Substitutions in an antibody Fv designed against Immunity protein 35

The starting design was an antibody Fv, a heavy and a light variable domain, set against a helix and a neighboring strand of Immunity protein 35 of a polymorphic toxin system from Saccharothrix violaceirubra. Every structure and binding effect described here was computed, and none was measured.

Target sequence, possibly one domain of the protein: MTFDRKEYEEFVAAMIEDERPRMFAVLREYGECEDAEVVAWGFAWTGHATALLPGGNVLRSGSADRAARVLERGHHGPTRLVWMDHSA

Starting design: VH: EVKLEESGGGLVQPGGSLKLSCAASGFPDGDFRMSWVRQTPDKRLELVAATIEVLNQIYYPDSVKGRFTISRDRAKNTLYLQMSSLKSEDTAMYYCTREELSGPGGKEYWGQGTLVTVSA VL: DIVMTQSQKFMSTSVGDRVTVTCKASQNVRNYVAWYQQKPGQSPKGLIYSASNRASGVPDRFIGSGSGTDFTLTISNVQSGDLAEYFCQQDSGELFTFGAGTKLELK

Numbering is sequential along each chain. On the target's strand, Leu59 lay against heavy Asp31 and Val54, while heavy Ser102 hydrogen-bonded to the Arg60 backbone. On the helix, Val70 met heavy Leu55 and Leu101, Arg66 formed a salt bridge with heavy Glu99, and Arg69 and Glu72 faced the light chain. Just past the helix, target Arg73 paired with heavy Glu99 and light Asp91, with heavy Arg33 close by. Each variant was made from the running best and compared with it.

On the matter of heavy Val54Ala + light Asn31Leu, predicted binding suffered. Heavy Val54, in CDR-H2, had rested on target Leu59, and light Asn31, in CDR-L1, had hydrogen-bonded to target Arg69. Alanine offers less nonpolar surface and leucine cannot make that bond, so either could have been responsible. The variant could not be placed reliably on the target, leaving its new contacts unknown.

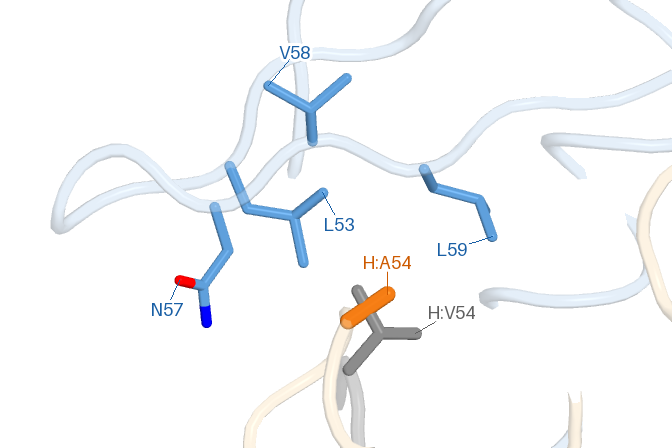
Heavy Val54Ala near target Asn57 and Leu59, with the old side chain in gray, the new one in orange and target residues in blue. In every panel, a dashed line is a polar contact in that particular model; the text counts only contacts that most of the models share.

A quick pass on light Glu94Ser suggested little effect on predicted binding. The glutamate, in CDR-L3, had leaned on target Gly74, whereas serine only grazed target Arg73 and His76. Heavy Gln57 took up contact with Gly74 while losing its bond to the Arg73 backbone. The long acidic side chain appeared dispensable, and the starting design remained the running best.

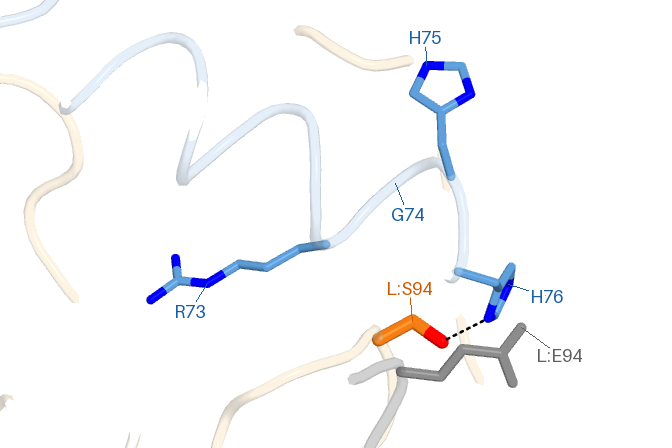
Light Glu94Ser beside target Arg73, Gly74, His75 and His76.

As for heavy Gly30His + heavy Val54Leu, the binder was predicted to bind worse. Gly30, in CDR-H1, had made no lasting contact, while Val54 had covered target Leu59. Again no trustworthy pose emerged. Histidine adds a ring where there was no side chain, and leucine branches farther from the backbone than valine, so either might have fitted poorly.

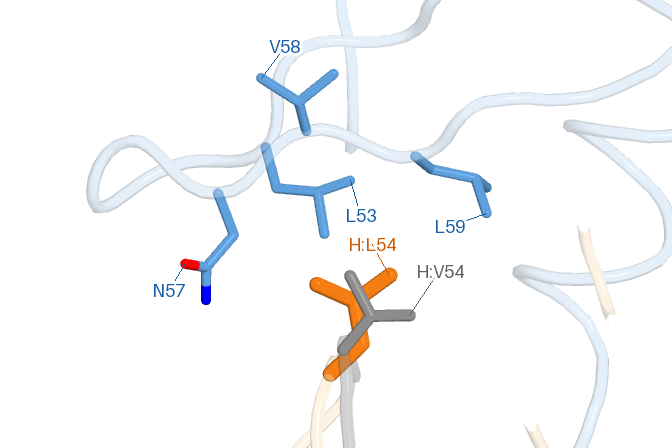
Heavy Val54Leu beside target Leu53, Asn57, Val58 and Leu59.

The model said heavy Gly30Ala left binding essentially intact. Where glycine had made no regular contact, the added methyl group just brushed target Arg60. Heavy Ser102 lost its hydrogen bond to the Arg60 backbone at no evident cost. There seemed to be room for a small side chain but no reward for it, and glycine stayed.

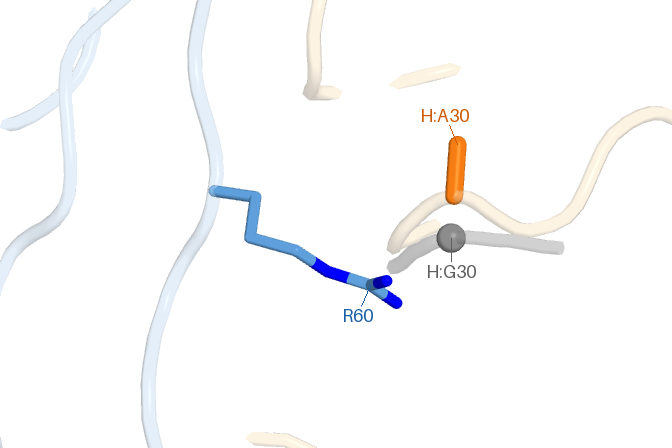
Heavy Gly30Ala next to target Arg60.

For the heavy Arg33Met + heavy Gly105Pro variant, predicted binding improved. Arg33, in CDR-H1, had held a positive charge near target Arg73. Methionine, long but neutral, settled against that arginine, plausibly replacing repulsion with packing. Position 105, in CDR-H3, only skimmed target Arg66 as either glycine or proline, though proline may have stiffened the loop. Target Arg69 also exchanged its hydrogen bond with light Asn31 for a salt bridge with light Asp91. The credit could not be divided, and both substitutions entered the running best.

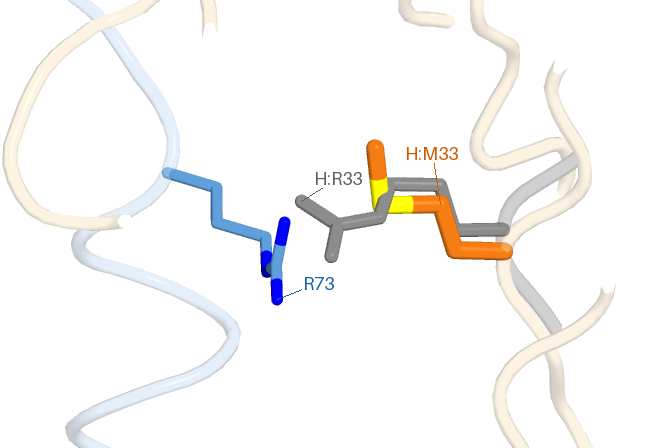
Heavy Arg33Met facing target Arg73.

With light Glu94Gln, predicted binding was largely unaffected. In the new running best, the glutamate touched and hydrogen-bonded to target His75. Glutamine, similar in size but uncharged, made only glancing contact with the target loop from Arg73 to His76. As with serine, giving up the charge seemed to matter little, and the substitution was not kept.

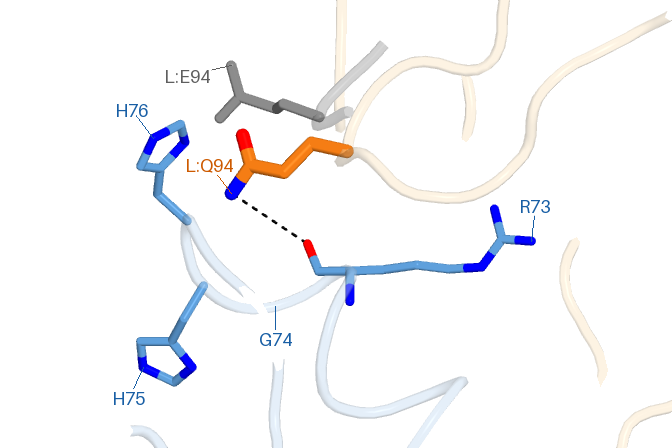
Light Glu94Gln along the target loop from Arg73 to His76.

Heavy Asp31Thr seemed to hurt predicted binding. The aspartate, in CDR-H1, had lain against target Leu59 and held target Arg60 by a salt bridge and a hydrogen bond to its backbone. Threonine hardly reached either residue, and heavy Ser102 also lost its hold on Arg60. A neutral hydroxyl was probably a poor replacement for a carboxylate facing an arginine.

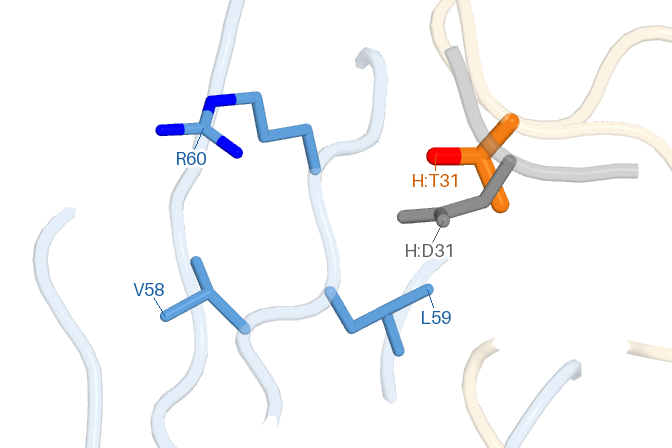
Heavy Asp31Thr beside target Val58, Leu59 and Arg60.

As for heavy Leu101Glu, the binder ended up weaker in the prediction. The leucine, in CDR-H3, had rested on target Val70. Glutamate lost that contact and made only a backbone hydrogen bond to target Arg66, with no salt bridge, and heavy Val54 and Ser102 lost their bonds to the target strand. Although the target offered several arginines, this particular spot appeared to need nonpolar surface.

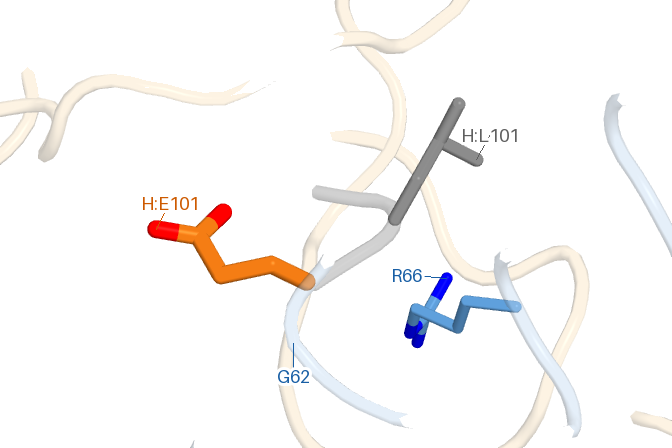
Heavy Leu101Glu near target Gly62 and Arg66, with the old binder laid onto the new pose.

According to the model, heavy Met33Arg + light Arg30Ala weakened binding. Restoring heavy Arg33 removed the methionine's packing against target Arg73 and brought like charges together again. Meanwhile light Arg30, in CDR-L1, had formed a salt bridge with target Glu72, which alanine could not replace. Both changes looked electrostatically unfavorable, so this variant did not isolate the value of methionine.

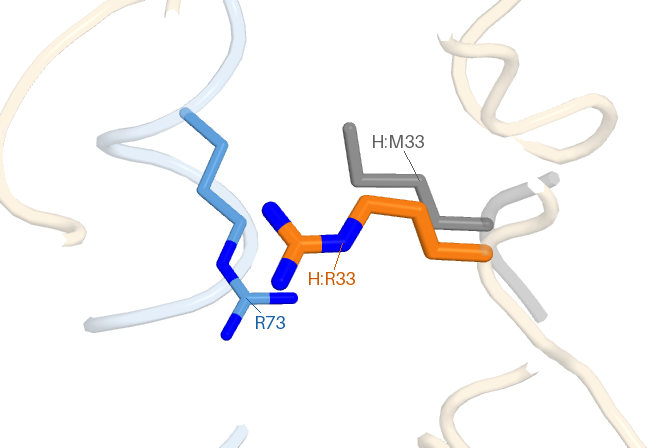
Heavy Met33Arg opposite target Arg73.

For the heavy Leu101Phe variant, predicted binding improved greatly. Leucine had packed only against target Val70, but phenylalanine also reached target Leu59 and Ser61, spanning helix and strand. Its backbone hydrogen-bonded to target Gly62 and Arg66. Nearby, heavy Ser102 shifted from target Arg60 to Ser61, and heavy Asp31 closed against Arg60. The broad aromatic ring probably filled space that leucine had left open, and it joined the running best.

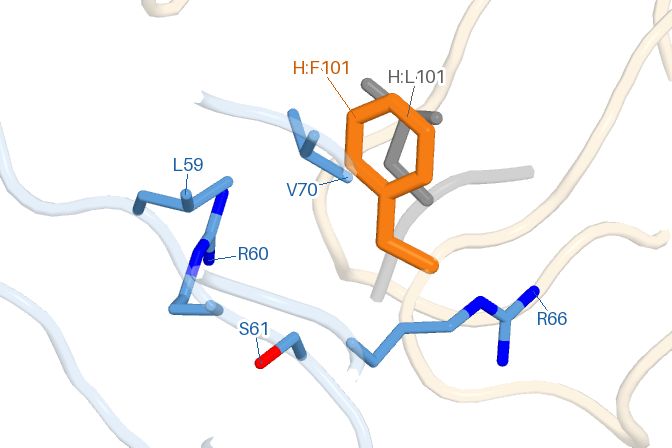
Heavy Leu101Phe among target Leu59, Arg60, Ser61, Arg66 and Val70.

On the matter of heavy Leu55Ile, predicted binding hardly changed. The leucine, in CDR-H2, had touched target Leu53 and Val70, and isoleucine retained only the Val70 contact. Either branched nonpolar side chain seemed adequate for this hydrophobic patch, and leucine stayed.

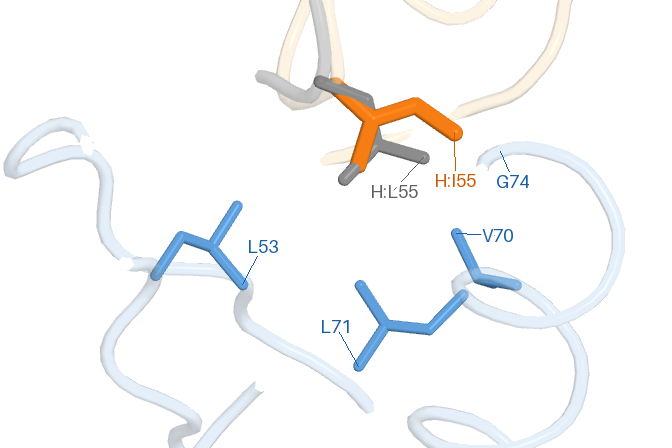
Heavy Leu55Ile near target Leu53, Val70 and Leu71.

Heavy Gly30Ser looked neutral for predicted binding. Serine, like the glycine before it, merely skirted target Arg60. Elsewhere heavy Pro104 and Pro105 engaged the target helix, while light Asp91 lost its salt bridge to target Arg69. As with alanine, a small side chain seemed tolerated at the edge of the interface, and it was not carried forward.

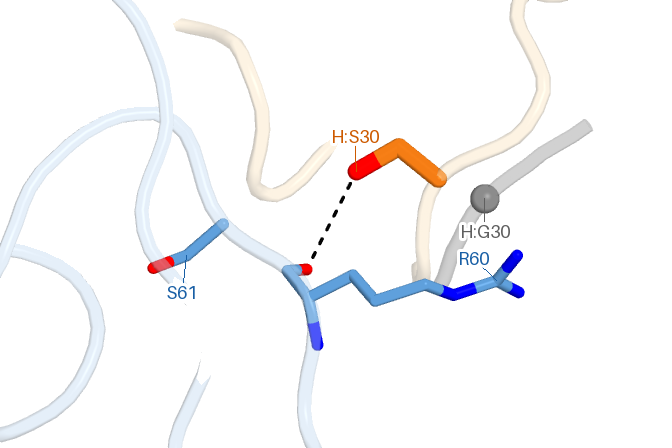
Heavy Gly30Ser beside target Arg60 and Ser61.

As for heavy Lys107Ile, the binder was predicted to bind better. Neither side chain at this CDR-H3 position made sustained contact with the target, so direct contacts did not explain the gain. Heavy Pro104 and Pro105 engaged target Arg66 and heavy Tyr59 met target Gly74, but similar proline contacts had appeared with Gly30Ser without benefit. Isoleucine may have steadied the loop, or removing a positive charge may have suited an arginine-rich site. This variant became the running best.

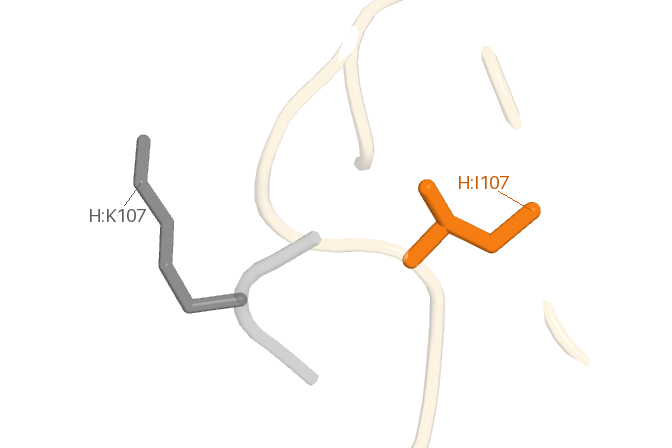
Heavy Lys107Ile, with the old binder laid onto the new pose and no target residue close enough to be drawn.

The model said heavy Gly106Pro weakened binding. Both residues only grazed target Arg66, but the neighboring heavy Pro104 lost its backbone bond to Arg66 and heavy Pro105 slipped off target Arg69. New salt bridges, from heavy Glu99 to target Arg73 and light Asp91 to target Arg69, evidently did not compensate. Another proline in this stretch may have denied CDR-H3 a backbone shape that glycine allowed.

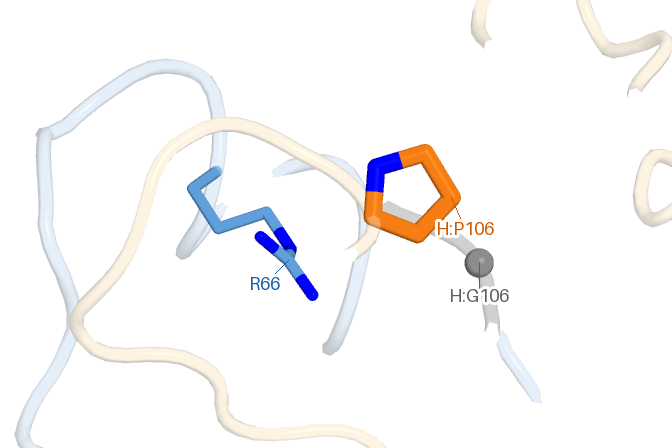
Heavy Gly106Pro next to target Arg66.

For the heavy Val54Ile variant, predicted binding stayed about the same. Isoleucine preserved valine's backbone hydrogen bond to target Asn57 and its contact with target Leu59, and added some packing against Asn57. Both residues branch at the beta carbon, unlike the alanine and leucine tried earlier. That shape may suit the position, although those earlier variants each carried a second substitution. Valine was retained.

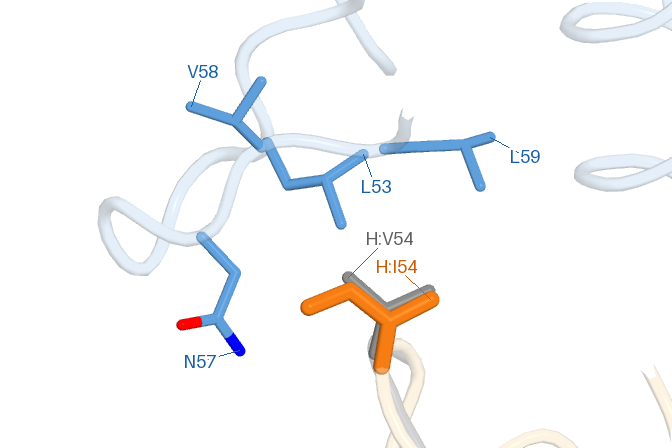
Heavy Val54Ile beside target Asn57, Val58 and Leu59.

With heavy Phe101Leu, predicted binding suffered. Leucine kept the contact with target Val70 and the backbone bond to target Gly62, but no longer reached target Leu59 or Ser61. Light Tyr32 also let go of target Glu72. This reversal supported the inference that the ring's reach across to the strand was what mattered.

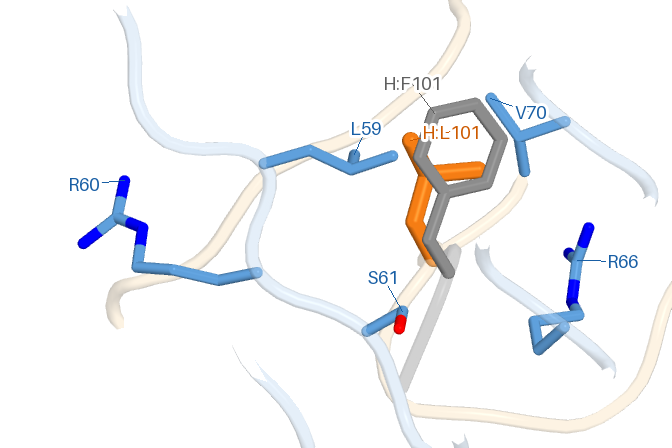
Heavy Phe101Leu among target Leu59, Ser61, Arg66 and Val70.

Heavy Phe101Leu + light Arg30Asp appeared to hurt predicted binding severely. Leucine again gave up target Leu59 and Ser61. Aspartate abolished the salt bridge from light position 30 to target Glu72 and made no lasting contact of its own. Because the drop was larger than with Phe101Leu alone, the charge reversal probably added its own penalty, replacing attraction to Glu72 with possible repulsion.

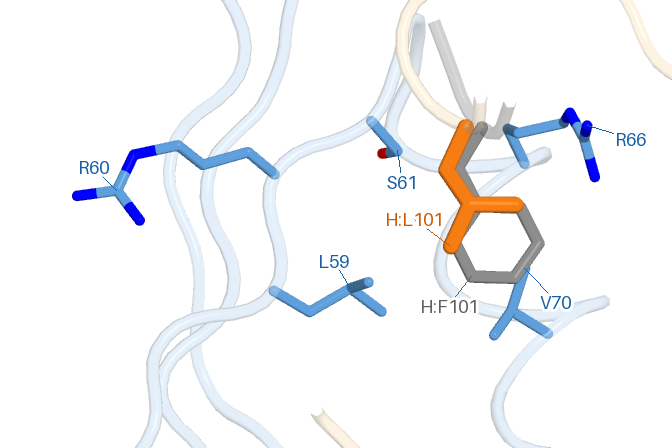
Heavy Phe101Leu, from the paired variant, near target Leu59, Ser61 and Val70.

As for heavy Ile52Asp, the binder was expected to bind worse. The isoleucine, in CDR-H2, had only lightly touched target Arg73. Aspartate formed no salt bridge with it and merely brushed target Val70, while heavy Tyr59 and light Gly93 and Glu94 lost contacts with the target's Arg73 and Gly74. An unpaired charge in nonpolar surroundings may have unsettled this part of the interface.

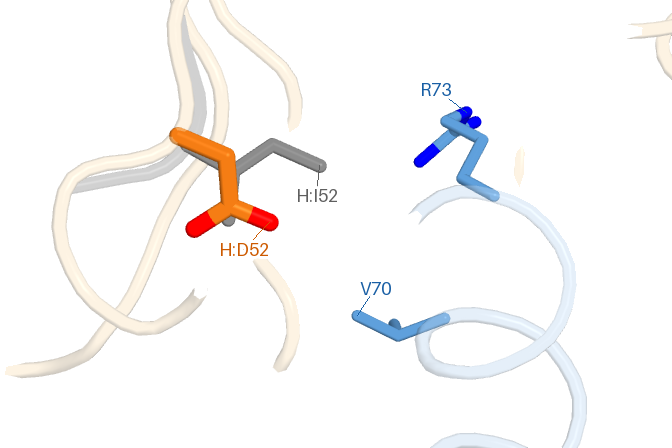
Heavy Ile52Asp near target Val70 and Arg73.

The best design overall carried heavy Arg33Met + Leu101Phe + Gly105Pro + Lys107Ile, with the light chain unchanged. It was predicted to bind far better than the starting design, and its modelled interface was a confident one.

Final design: VH: EVKLEESGGGLVQPGGSLKLSCAASGFPDGDFMMSWVRQTPDKRLELVAATIEVLNQIYYPDSVKGRFTISRDRAKNTLYLQMSSLKSEDTAMYYCTREEFSGPPGIEYWGQGTLVTVSA VL: DIVMTQSQKFMSTSVGDRVTVTCKASQNVRNYVAWYQQKPGQSPKGLIYSASNRASGVPDRFIGSGSGTDFTLTISNVQSGDLAEYFCQQDSGELFTFGAGTKLELK

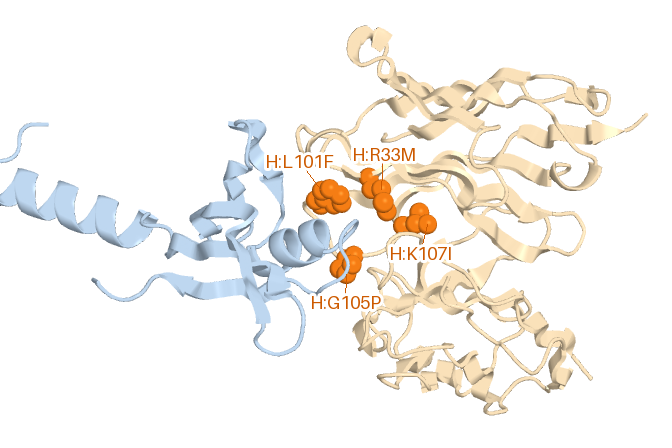
The whole final complex, with the target in pale blue, the binder in pale orange and side chains that differ from the start as orange spheres.

Taken together, the predictions favored a nonpolar center surrounded by well-matched charges. The clearest preference was for an aromatic ring at heavy 101, covering target Leu59, Ser61 and Val70, with branched nonpolar residues at heavy 52, 54 and 55. Around that center they favored aspartate at heavy 31 for target Arg60 and arginine at light 30 for target Glu72. Heavy Glu99 and light Asp91 paired with target Arg66 and Arg73, and light Tyr32 lay against target Arg69 and Glu72, though these binder positions were never varied. Methionine at heavy 33 and proline at heavy 105 were favored as a pair, and isoleucine at heavy 107 helped without touching the target. Light 94 tolerated neutral polar residues, and heavy 30 tolerated small ones. The predictions argued against acids at heavy 52, heavy 101 or light 30, against proline at heavy 106, and, less certainly, against a positive charge at heavy 33 facing target Arg73.